The binder covers a patch of β-strands and a long neighbouring loop on its target, a DUF4136 domain-containing protein from Bacteroidota.

Target sequence: MKRYLPLLAVLLLHSCAPATKITASWGQKDVEPKKYSKVAVVAISPNTQTRASVESVVAEKLNAAGIKAVPTFNTFPFAGKIGELGLDQETVQRKIREKINENGMDALLTIVLLDKKKEDRYVEGSSISLAAPVYGYPYYGYYSYAYATVYDGGYYTTSTTYFLETNLYDVASEKLIWTAQTSTMDPSSLEKEAANYATLIVNDMLAKKVVAK

Starting design, a helical minibinder of 70 residues: MPFLDPVSEKIRRLFDEIVKLAKSGDFERAKKLLEEYAQLAEDSGDDYANFKAELLYKFIKEEYERKKRR

Computed backbone of the complex, before any changes:
């Protein structure tokens, strides 16, 4: 009888597990963290309201942690298929570079919703997504590929788990300095989980010492 | 395609083959190719490719556990 009471208490404690978690992350090792003057936060999402909400919440959490950041939904081109906007991949890459420079941004944080079910590598129940681009350097190459994947190739539908890939780039070197994959088990509201997601990624960037306050 | 070079293309092909092998249950060959993939990624200095090796490792492990329970 009494041997089961501790087990039951442990089970009750586990019932409060968060809906959003980091499933994998990486950051540059043994490099002095850099203090950025303006981190551009870019969410690549076909839903304008979702983009604005996620970018604003993440920028808010970064600023609260002492990392200067701005959302970009008002400064980068709005959503749409590349061909319907009169663009091509080279033009998208050029436009992102121009917007970064024009606005004095020295880091770029990209947030991409991965449509796990549309990848030909999909495995139900996996804790990670393999849908992201194979290459992640330079930042404008990753951006243009991710943009095309979301807007041209079809994106998220109704899934039991959402996956986000979040990449931090140093603009001067054009290189990836940190990345994380997160999963969210509540498909009904990515916006409701945005604060928890933002807290997780900001804490991981600080713990990995890839940015300075 | 502007950012594709021969090393990146080989990395992409290895990535796809590793996934195919793991899905078919050939975990020994999948793990062996993952070692080659990881070495290629390290030699190229592509930190994103190195991160992808971690994702591939987790994928193989999860797929192995899934098929073991069948």
């Amino acid at each position: 009888m009494k041997r089961y009471l501790p087990l039951l208490a442990v089970l009750l404690l586990h019932s409060c597990a968060p809906a959003t978690k980091i499933t994998a992350s990486w950051g540059q090792k043994d490099v002095e963290p850099k203090k950025y003057s303006k981190v551009a936060v870019v969410a690549i999402s076909p839903n304008t309201q979702t983009r604005a909400s996620v970018e604003s919440v993440v920028a808010e959490k970064l600023n609260a942690a002492g990392i200067k950041a701005v959302p970009t939904f008002n400064t980068f081109p709005f959503a749409g298929k590349i061909g319907e906007l009169g663009l091509d991949q080279e033009t998208v890459q050029r436009k992102i570079r121009e917007k970064i420079n024009e606005n004095g941004m020295d880091a770029l944080l990209t947030i991409v919703l991965l449509d796990k079910k549309k990848e030909d590598r999909y495995v139900e129940g996996s804790s990670i997504s393999l849908a992201a681009p194979v290459y992640g350097y330079p930042y404008y190459g990753y951006y243009s590929y991710a943009y095309a994947t979301v807007y041209d190739g079809g994106y998220y539908t109704t899934s039991t788990t959402y996956f986000l890939e979040t990449n931090l780039y140093d603009v001067a070197s054009e290189k990836l300095i940190w990345t994380a994959q997160t999963s969210t088990m509540d498909p009904s509201s990515l916006e409701k989980e945005a604060a928890n997601y933002a807290t997780l990624i900001v804490n991981d960037m600080l713990a990995k010492k890839v940015v300075a306050k | 395609m502007p950012f594709l070079d021969p090393v990146s293309e080989k990395i992409r092909r290895l990535f796809d083959e590793i996934v195919k092998l793991a899905k078919s249950g050939d975990f020994e060959r999948a793990k062996k190719l993952l070692e080659e993939y990881a070495q290629l990624a390290e030699d190229s200095g592509d930190d994103y490719a190195n991160f992808k090796a971690e994702l591939l490792y987790k994928f193989i492990k999860e797929e192995y556990e899934r098929k073991k329970r069948r």

All structures and binding outcomes here are computed predictions, not measurements. Each variant is made from, and compared with, the best design so far, called the template. Edited residues always belong to the binder.

What happens with Tyr48→Val, Phe51→Met and Glu54→His, all in helix 3? Tyr48 hydrogen-bonds to the target's Glu165 and Pro133 backbone, Phe51 covers target Ala24, Ser25, Trp26 and Thr179, and Glu54 only grazes that patch.

The variant ranks far lower. The binder shifts, Val48 makes neither hydrogen bond, and Met51 keeps only target Ala24 and Ser25. Removing both aromatic rings probably leaves this surface poorly filled, though no single edit can be blamed.

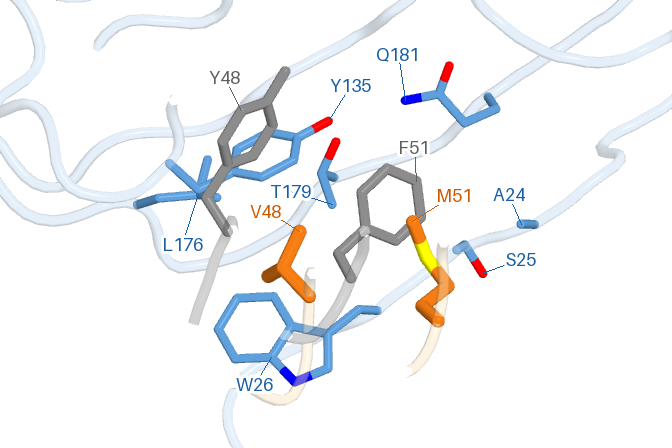
Tyr48→Val and Phe51→Met, with old side chains gray, new ones orange, and target residues including Trp26, Tyr135 and Thr179 blue. Only one of the repeated predictions is pictured each time, with dashes for its possible hydrogen bonds; a bond that most other predictions lack is treated as absent in the text.

How do Lys23→Asn, Glu54→Asp and Leu55→Phe fare together? Lys23, in helix 1, touches target Val123; Glu54 brushes target Ala24 and Ser25; Leu55 rests against target Ile128.

They are predicted to be very harmful. The binder can no longer be placed reliably, so there are no new contacts to explain why.

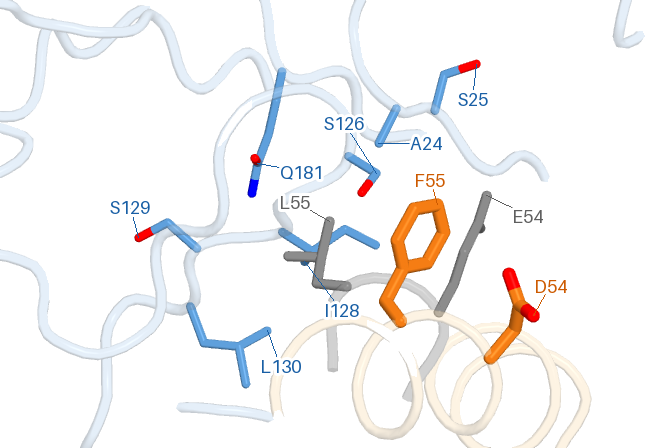
Leu55→Phe and Glu54→Asp, with target Ala24, Ser25 and Ile128.

What does Glu63→Asn do in helix 3, where the glutamate just reaches target Val123?

The edit is predicted to be harmless, and the template stays as it is. Asn63 is equally peripheral, which may explain the tolerance, although binder Glu62 loses its hydrogen bond to target Ser126.

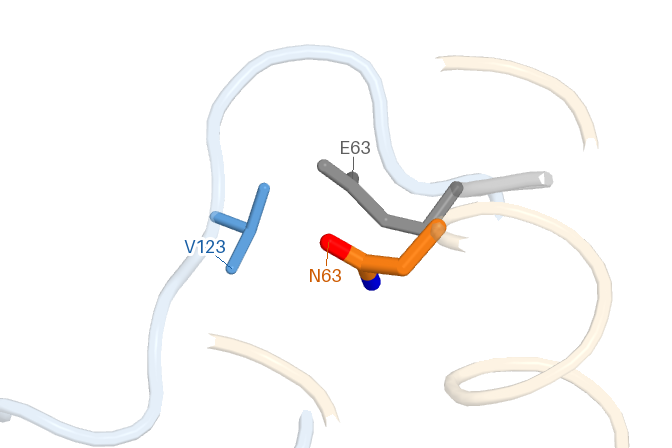
Glu63→Asn, with target Val123.

What follows from Phe59→Asn, replacing a helix 3 ring that lies against target Val123 and Leu130?

The modelled interface deteriorates. Asn59 hydrogen-bonds to target Ser127, but the binder shifts and the ring's contacts disappear. The new polar bonds apparently do not repay the lost hydrophobic burial.

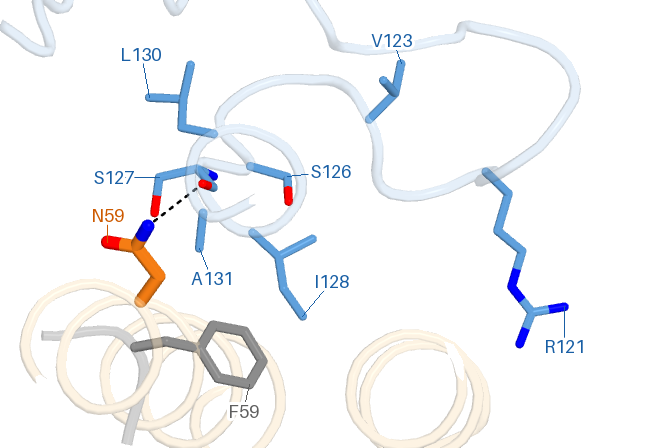
Phe59→Asn, with target Val123, Ser127 and Leu130.

Where does a variant with Arg12→Glu, Lys58→Arg and Glu63→Asn rank? Arg12, in helix 1, touches target Val134. In helix 3, Lys58 meets target Ile128 and hydrogen-bonds to the target's Thr23 backbone, while Glu63 grazes target Val123.

It ranks higher, and all three edits enter the template. The new residues keep much the same partners, while binder Phe3 and Leu4 gain contact with target Tyr137 and binder Tyr48 loses its bond to target Glu165. Glu63→Asn was neutral alone, which points toward the other edits without separating them.

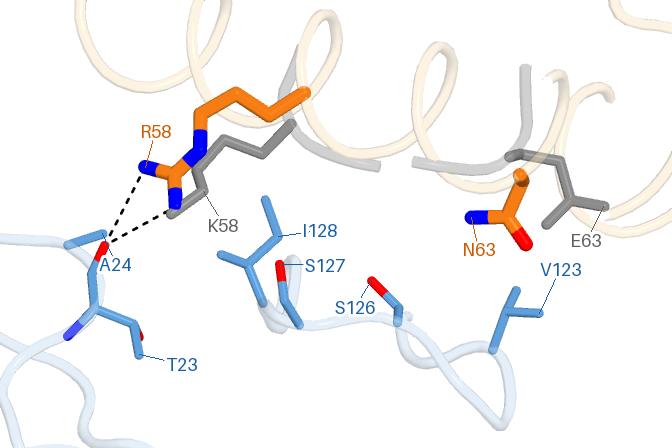
Lys58→Arg and Glu63→Asn, with target Thr23, Val123 and Ile128.

What is the effect of Leu4→Glu in the binder's N-terminal loop? The leucine nestles against target Val134, Gly136 and Tyr137.

This edit is predicted to be harmful. Glu4 finds no lasting partner, and binder Phe3 leaves target Tyr137. A carboxylate probably prefers water to this largely nonpolar stretch.

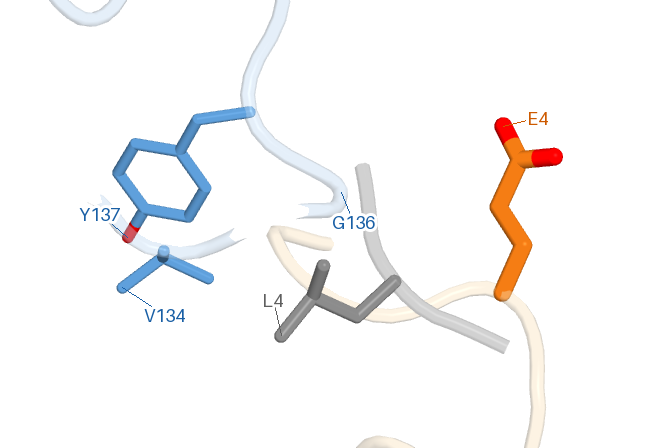
Leu4→Glu, with target Val134, Gly136 and Tyr137.

How does the interface respond to Leu55→Ser? In this template, the helix 3 leucine only skims target residues including Ile128, Leu130 and Ala132.

The modelled interface deteriorates. Ser55 still grazes target Ile128 and Leu130, but binder Arg58 loses its contact with Ile128. Leucine may support the surrounding packing in a way that a small polar residue cannot.

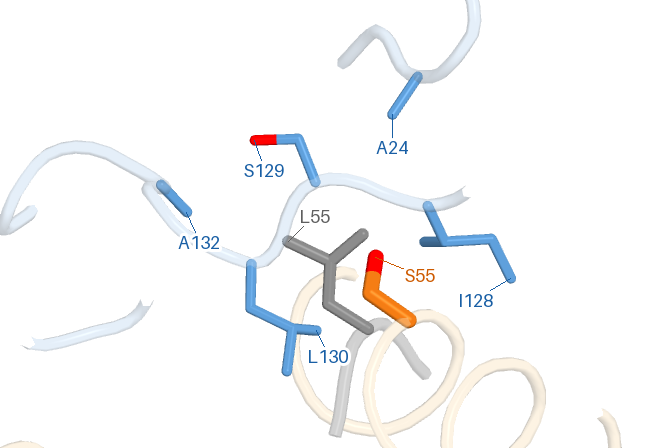
Leu55→Ser, with target Ile128, Leu130 and Ala132.

What comes of adding a hydroxyl through Phe51→Tyr? The template's ring lies across target strand residues Ala24, Ser25 and Trp26.

The modelled interface improves, and Tyr51 joins the template. It keeps those partners and reaches target Thr179, while binder Phe59 gains target Ile128. Tyrosine likely suits the site by preserving the flat ring and extending it with a polar tip.

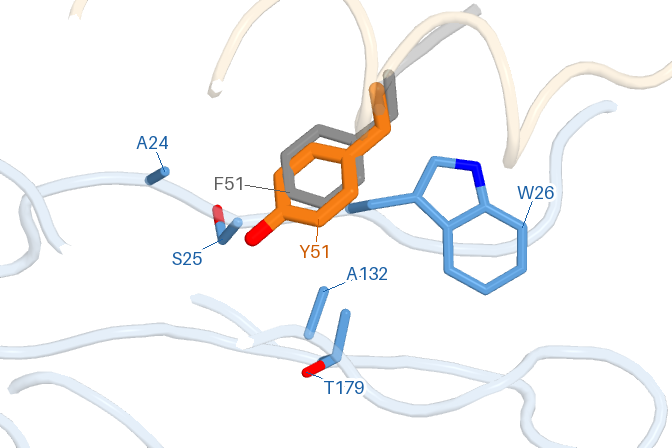
Phe51→Tyr, with target Ala24, Ser25, Trp26 and Thr179.

What do Phe3→His, Phe59→Asn and Glu62→Val do in combination? Phe3 touches target Tyr137, Pro138 and Gly141; Phe59 covers target Ile128 and Leu130; Glu62, in helix 3, hydrogen-bonds to target Ser127.

The variant falls far lower in rank. The binder shifts, His3 and Val62 make no stable contact, and Asn59 retains only target Ile128. Losses at both ends of the interface probably add up.

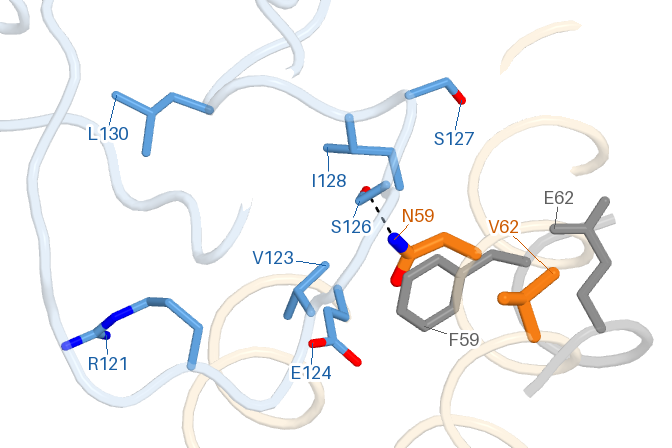
Phe59→Asn and Glu62→Val, with target Ser127, Ile128 and Leu130.

How does a variant carrying Glu12→Ala, Val19→Met and Asn63→Leu compare? From helix 1, Glu12 touches target Val134 and Val19 touches target Leu130, while Asn63 brushes target Val123 and Ser126.

Its modelled interface deteriorates sharply. Leu63 settles against target Val123, but Ala12 and Met19 both lose touch with the target. A looser helix 1 may be responsible, though the edits' shares are unknown.

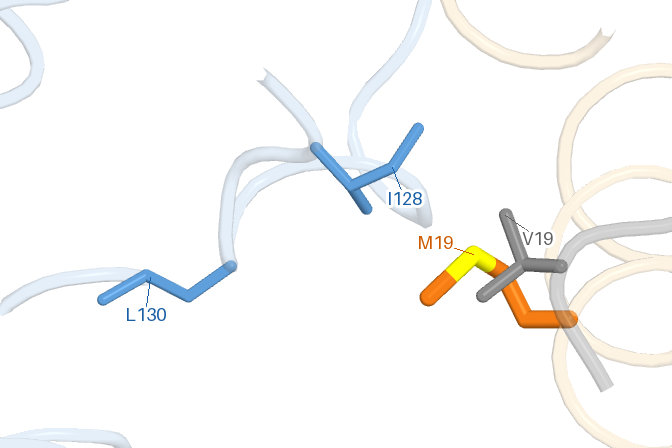
Val19→Met, with target Ile128 and Leu130.

What about Tyr51→Trp, where the tyrosine spans target Ala24, Ser25, Trp26 and Thr179?

The variant ranks lower. Trp51 trades target Ala24 for Ala132, and binder Phe3 loses its partners around target Pro138. The bulkier indole seems to seat differently, suggesting that this site rewards fit more than ring size.

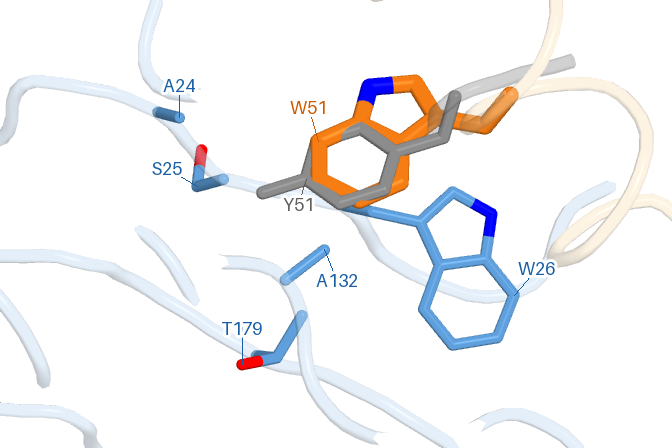
Tyr51→Trp, with target Ala24, Trp26 and Ala132.

What does Phe3→His do alone? This N-terminal ring leans on target Tyr137, Pro138 and Gly141.

The prediction is that it is harmful. His3 holds none of these contacts steadily, probably because a smaller, more polar ring gains less from lying against tyrosine and proline.

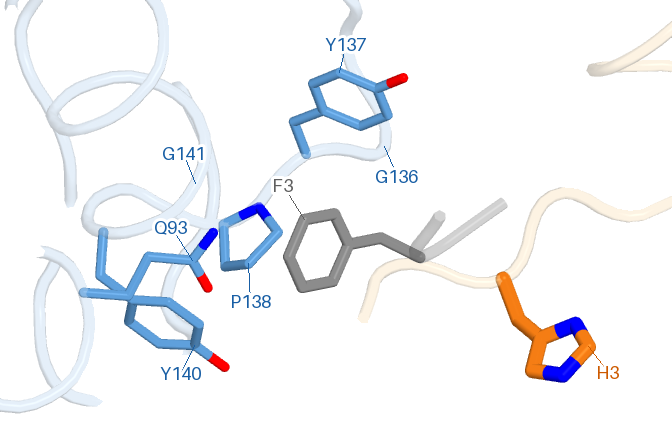
Phe3→His, with target Tyr137, Pro138 and Gly141.

What happens when Glu12→Arg restores the starting residue? The glutamate currently touches target Val134.

The modelled interface deteriorates. Arg12 has no persistent contact, and binder Phe3 comes away from its site. This isolates a preference for glutamate over arginine in this template. Charge may matter, but contact with an uncharged valine does not explain it.

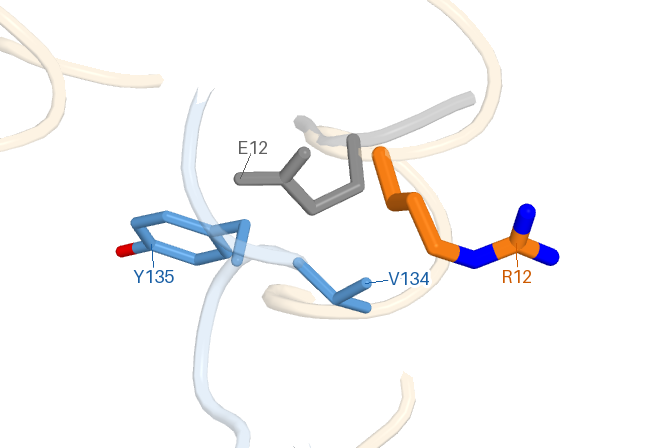
Glu12→Arg, with target Val134 and Tyr135.

How do Lys23→Asn, Arg58→Leu and Phe59→Trp work out? Lys23 touches target Asp120, Arg58 bonds to the target's Thr23 backbone and meets Ile128, and Phe59 covers target Ile128 and Leu130.

Together they rank far lower. Asn23 and Trp59 gain hydrogen bonds to the target backbone at Asp120 and Arg121, respectively, but Leu58 loses the Thr23 bond, which its hydrocarbon side chain cannot make. That loss may outweigh the gains, though the other edits could also contribute.

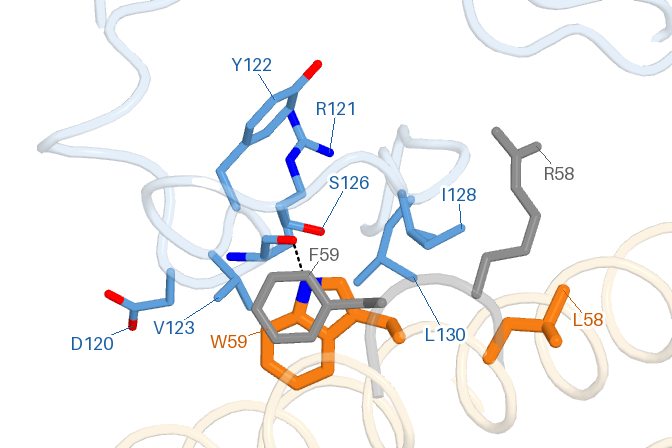
Phe59→Trp and Arg58→Leu, with target Arg121, Ile128 and Leu130.

What results from Tyr37→His, at a helix 2 position with no regular target contact?

The edit is predicted to be harmful. His37 also stays off the target, yet contacts rearrange elsewhere: binder Leu4 loses target Val134, and binder Lys52 loses target Ala132. An indirect effect through the binder's own packing is possible.

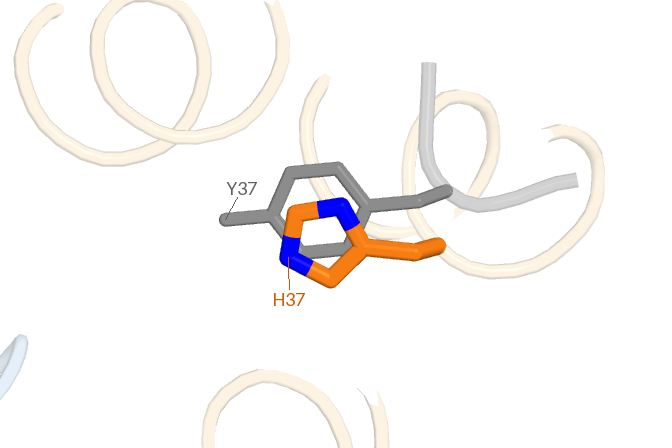
Tyr37→His, with no target residue close enough to draw.

How does the charge reversal Lys61→Glu fare? This helix 3 lysine has no stable partner on the target.

It ranks about level and is not carried forward. Glu61 has no partner either, so its charge probably matters little to the interface.

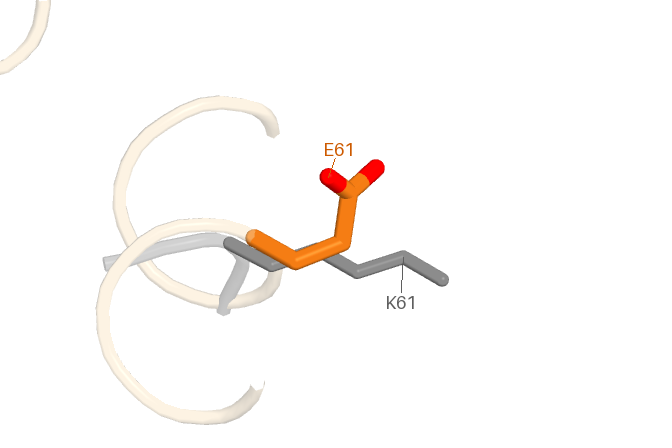
Lys61→Glu, with no target residue within drawing range.

What is the effect of Arg70→Gln at the binder's C-terminus, which makes no lasting target contact?

The variant ranks lower. Gln70 remains unengaged, while binder Tyr51 loses target Thr179 and binder Phe59 loses target Ile128. The contacts do not reveal how the edit causes this.

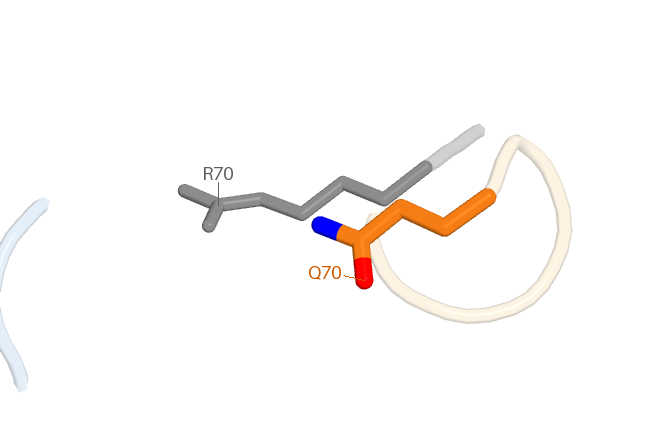
Arg70→Gln, with no target residue near enough to show.

What does Glu62→Met do? The glutamate hydrogen-bonds to both the side chain and the backbone of target Ser127.

The modelled interface deteriorates greatly. Met62 lies against target Ser126 and Ile128 without those bonds, and binder Val19 and Tyr51 lose contacts too. The carboxylate likely holds this part of the loop in a way that nonpolar contact cannot replace.

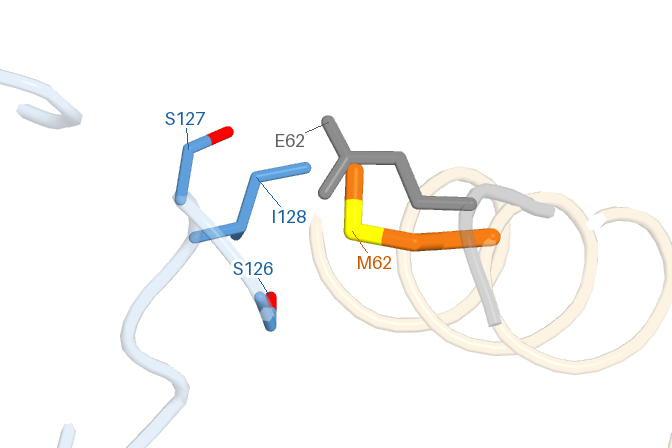
Glu62→Met, with target Ser126, Ser127 and Ile128.

The best design overall carries Arg12→Glu, Phe51→Tyr, Lys58→Arg and Glu63→Asn. It ranks far higher than the start, and its interface is predicted with confidence.

Its sequence: MPFLDPVSEKIERLFDEIVKLAKSGDFERAKKLLEEYAQLAEDSGDDYANYKAELLYRFIKENYERKKRR

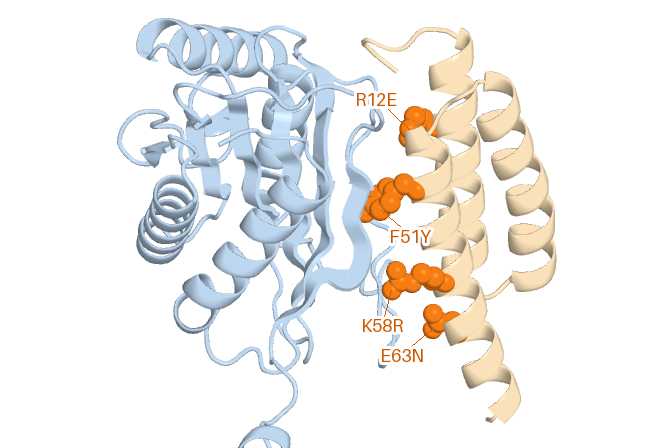
The whole final complex, with the target pale blue, the binder pale orange and side chains that differ from the start as orange spheres.

Against this target, the predictions favor a binder whose helix 3 bridges the strands and the long loop. Over target Ala24 to Trp26, they prefer tyrosine at binder position 51 to phenylalanine or tryptophan. Beside target Ile128 and Leu130 they favor the binder's hydrophobic Leu55 and Phe59, and at target Ser127 a hydrogen-bond acceptor, binder Glu62. Binder Tyr48 and Arg58 donate hydrogen bonds to the target backbone, though neither was edited alone. Outside that helix, the favored binder has nonpolar Phe3 and Leu4 around target Tyr137, glutamate over arginine at position 12, and Tyr37 and Arg70 left in place.

The predictions argue against polar replacements at binder positions 3, 4, 55 and 59, a nonpolar residue at 62, and assuming that a position is free to change because it does not touch the target.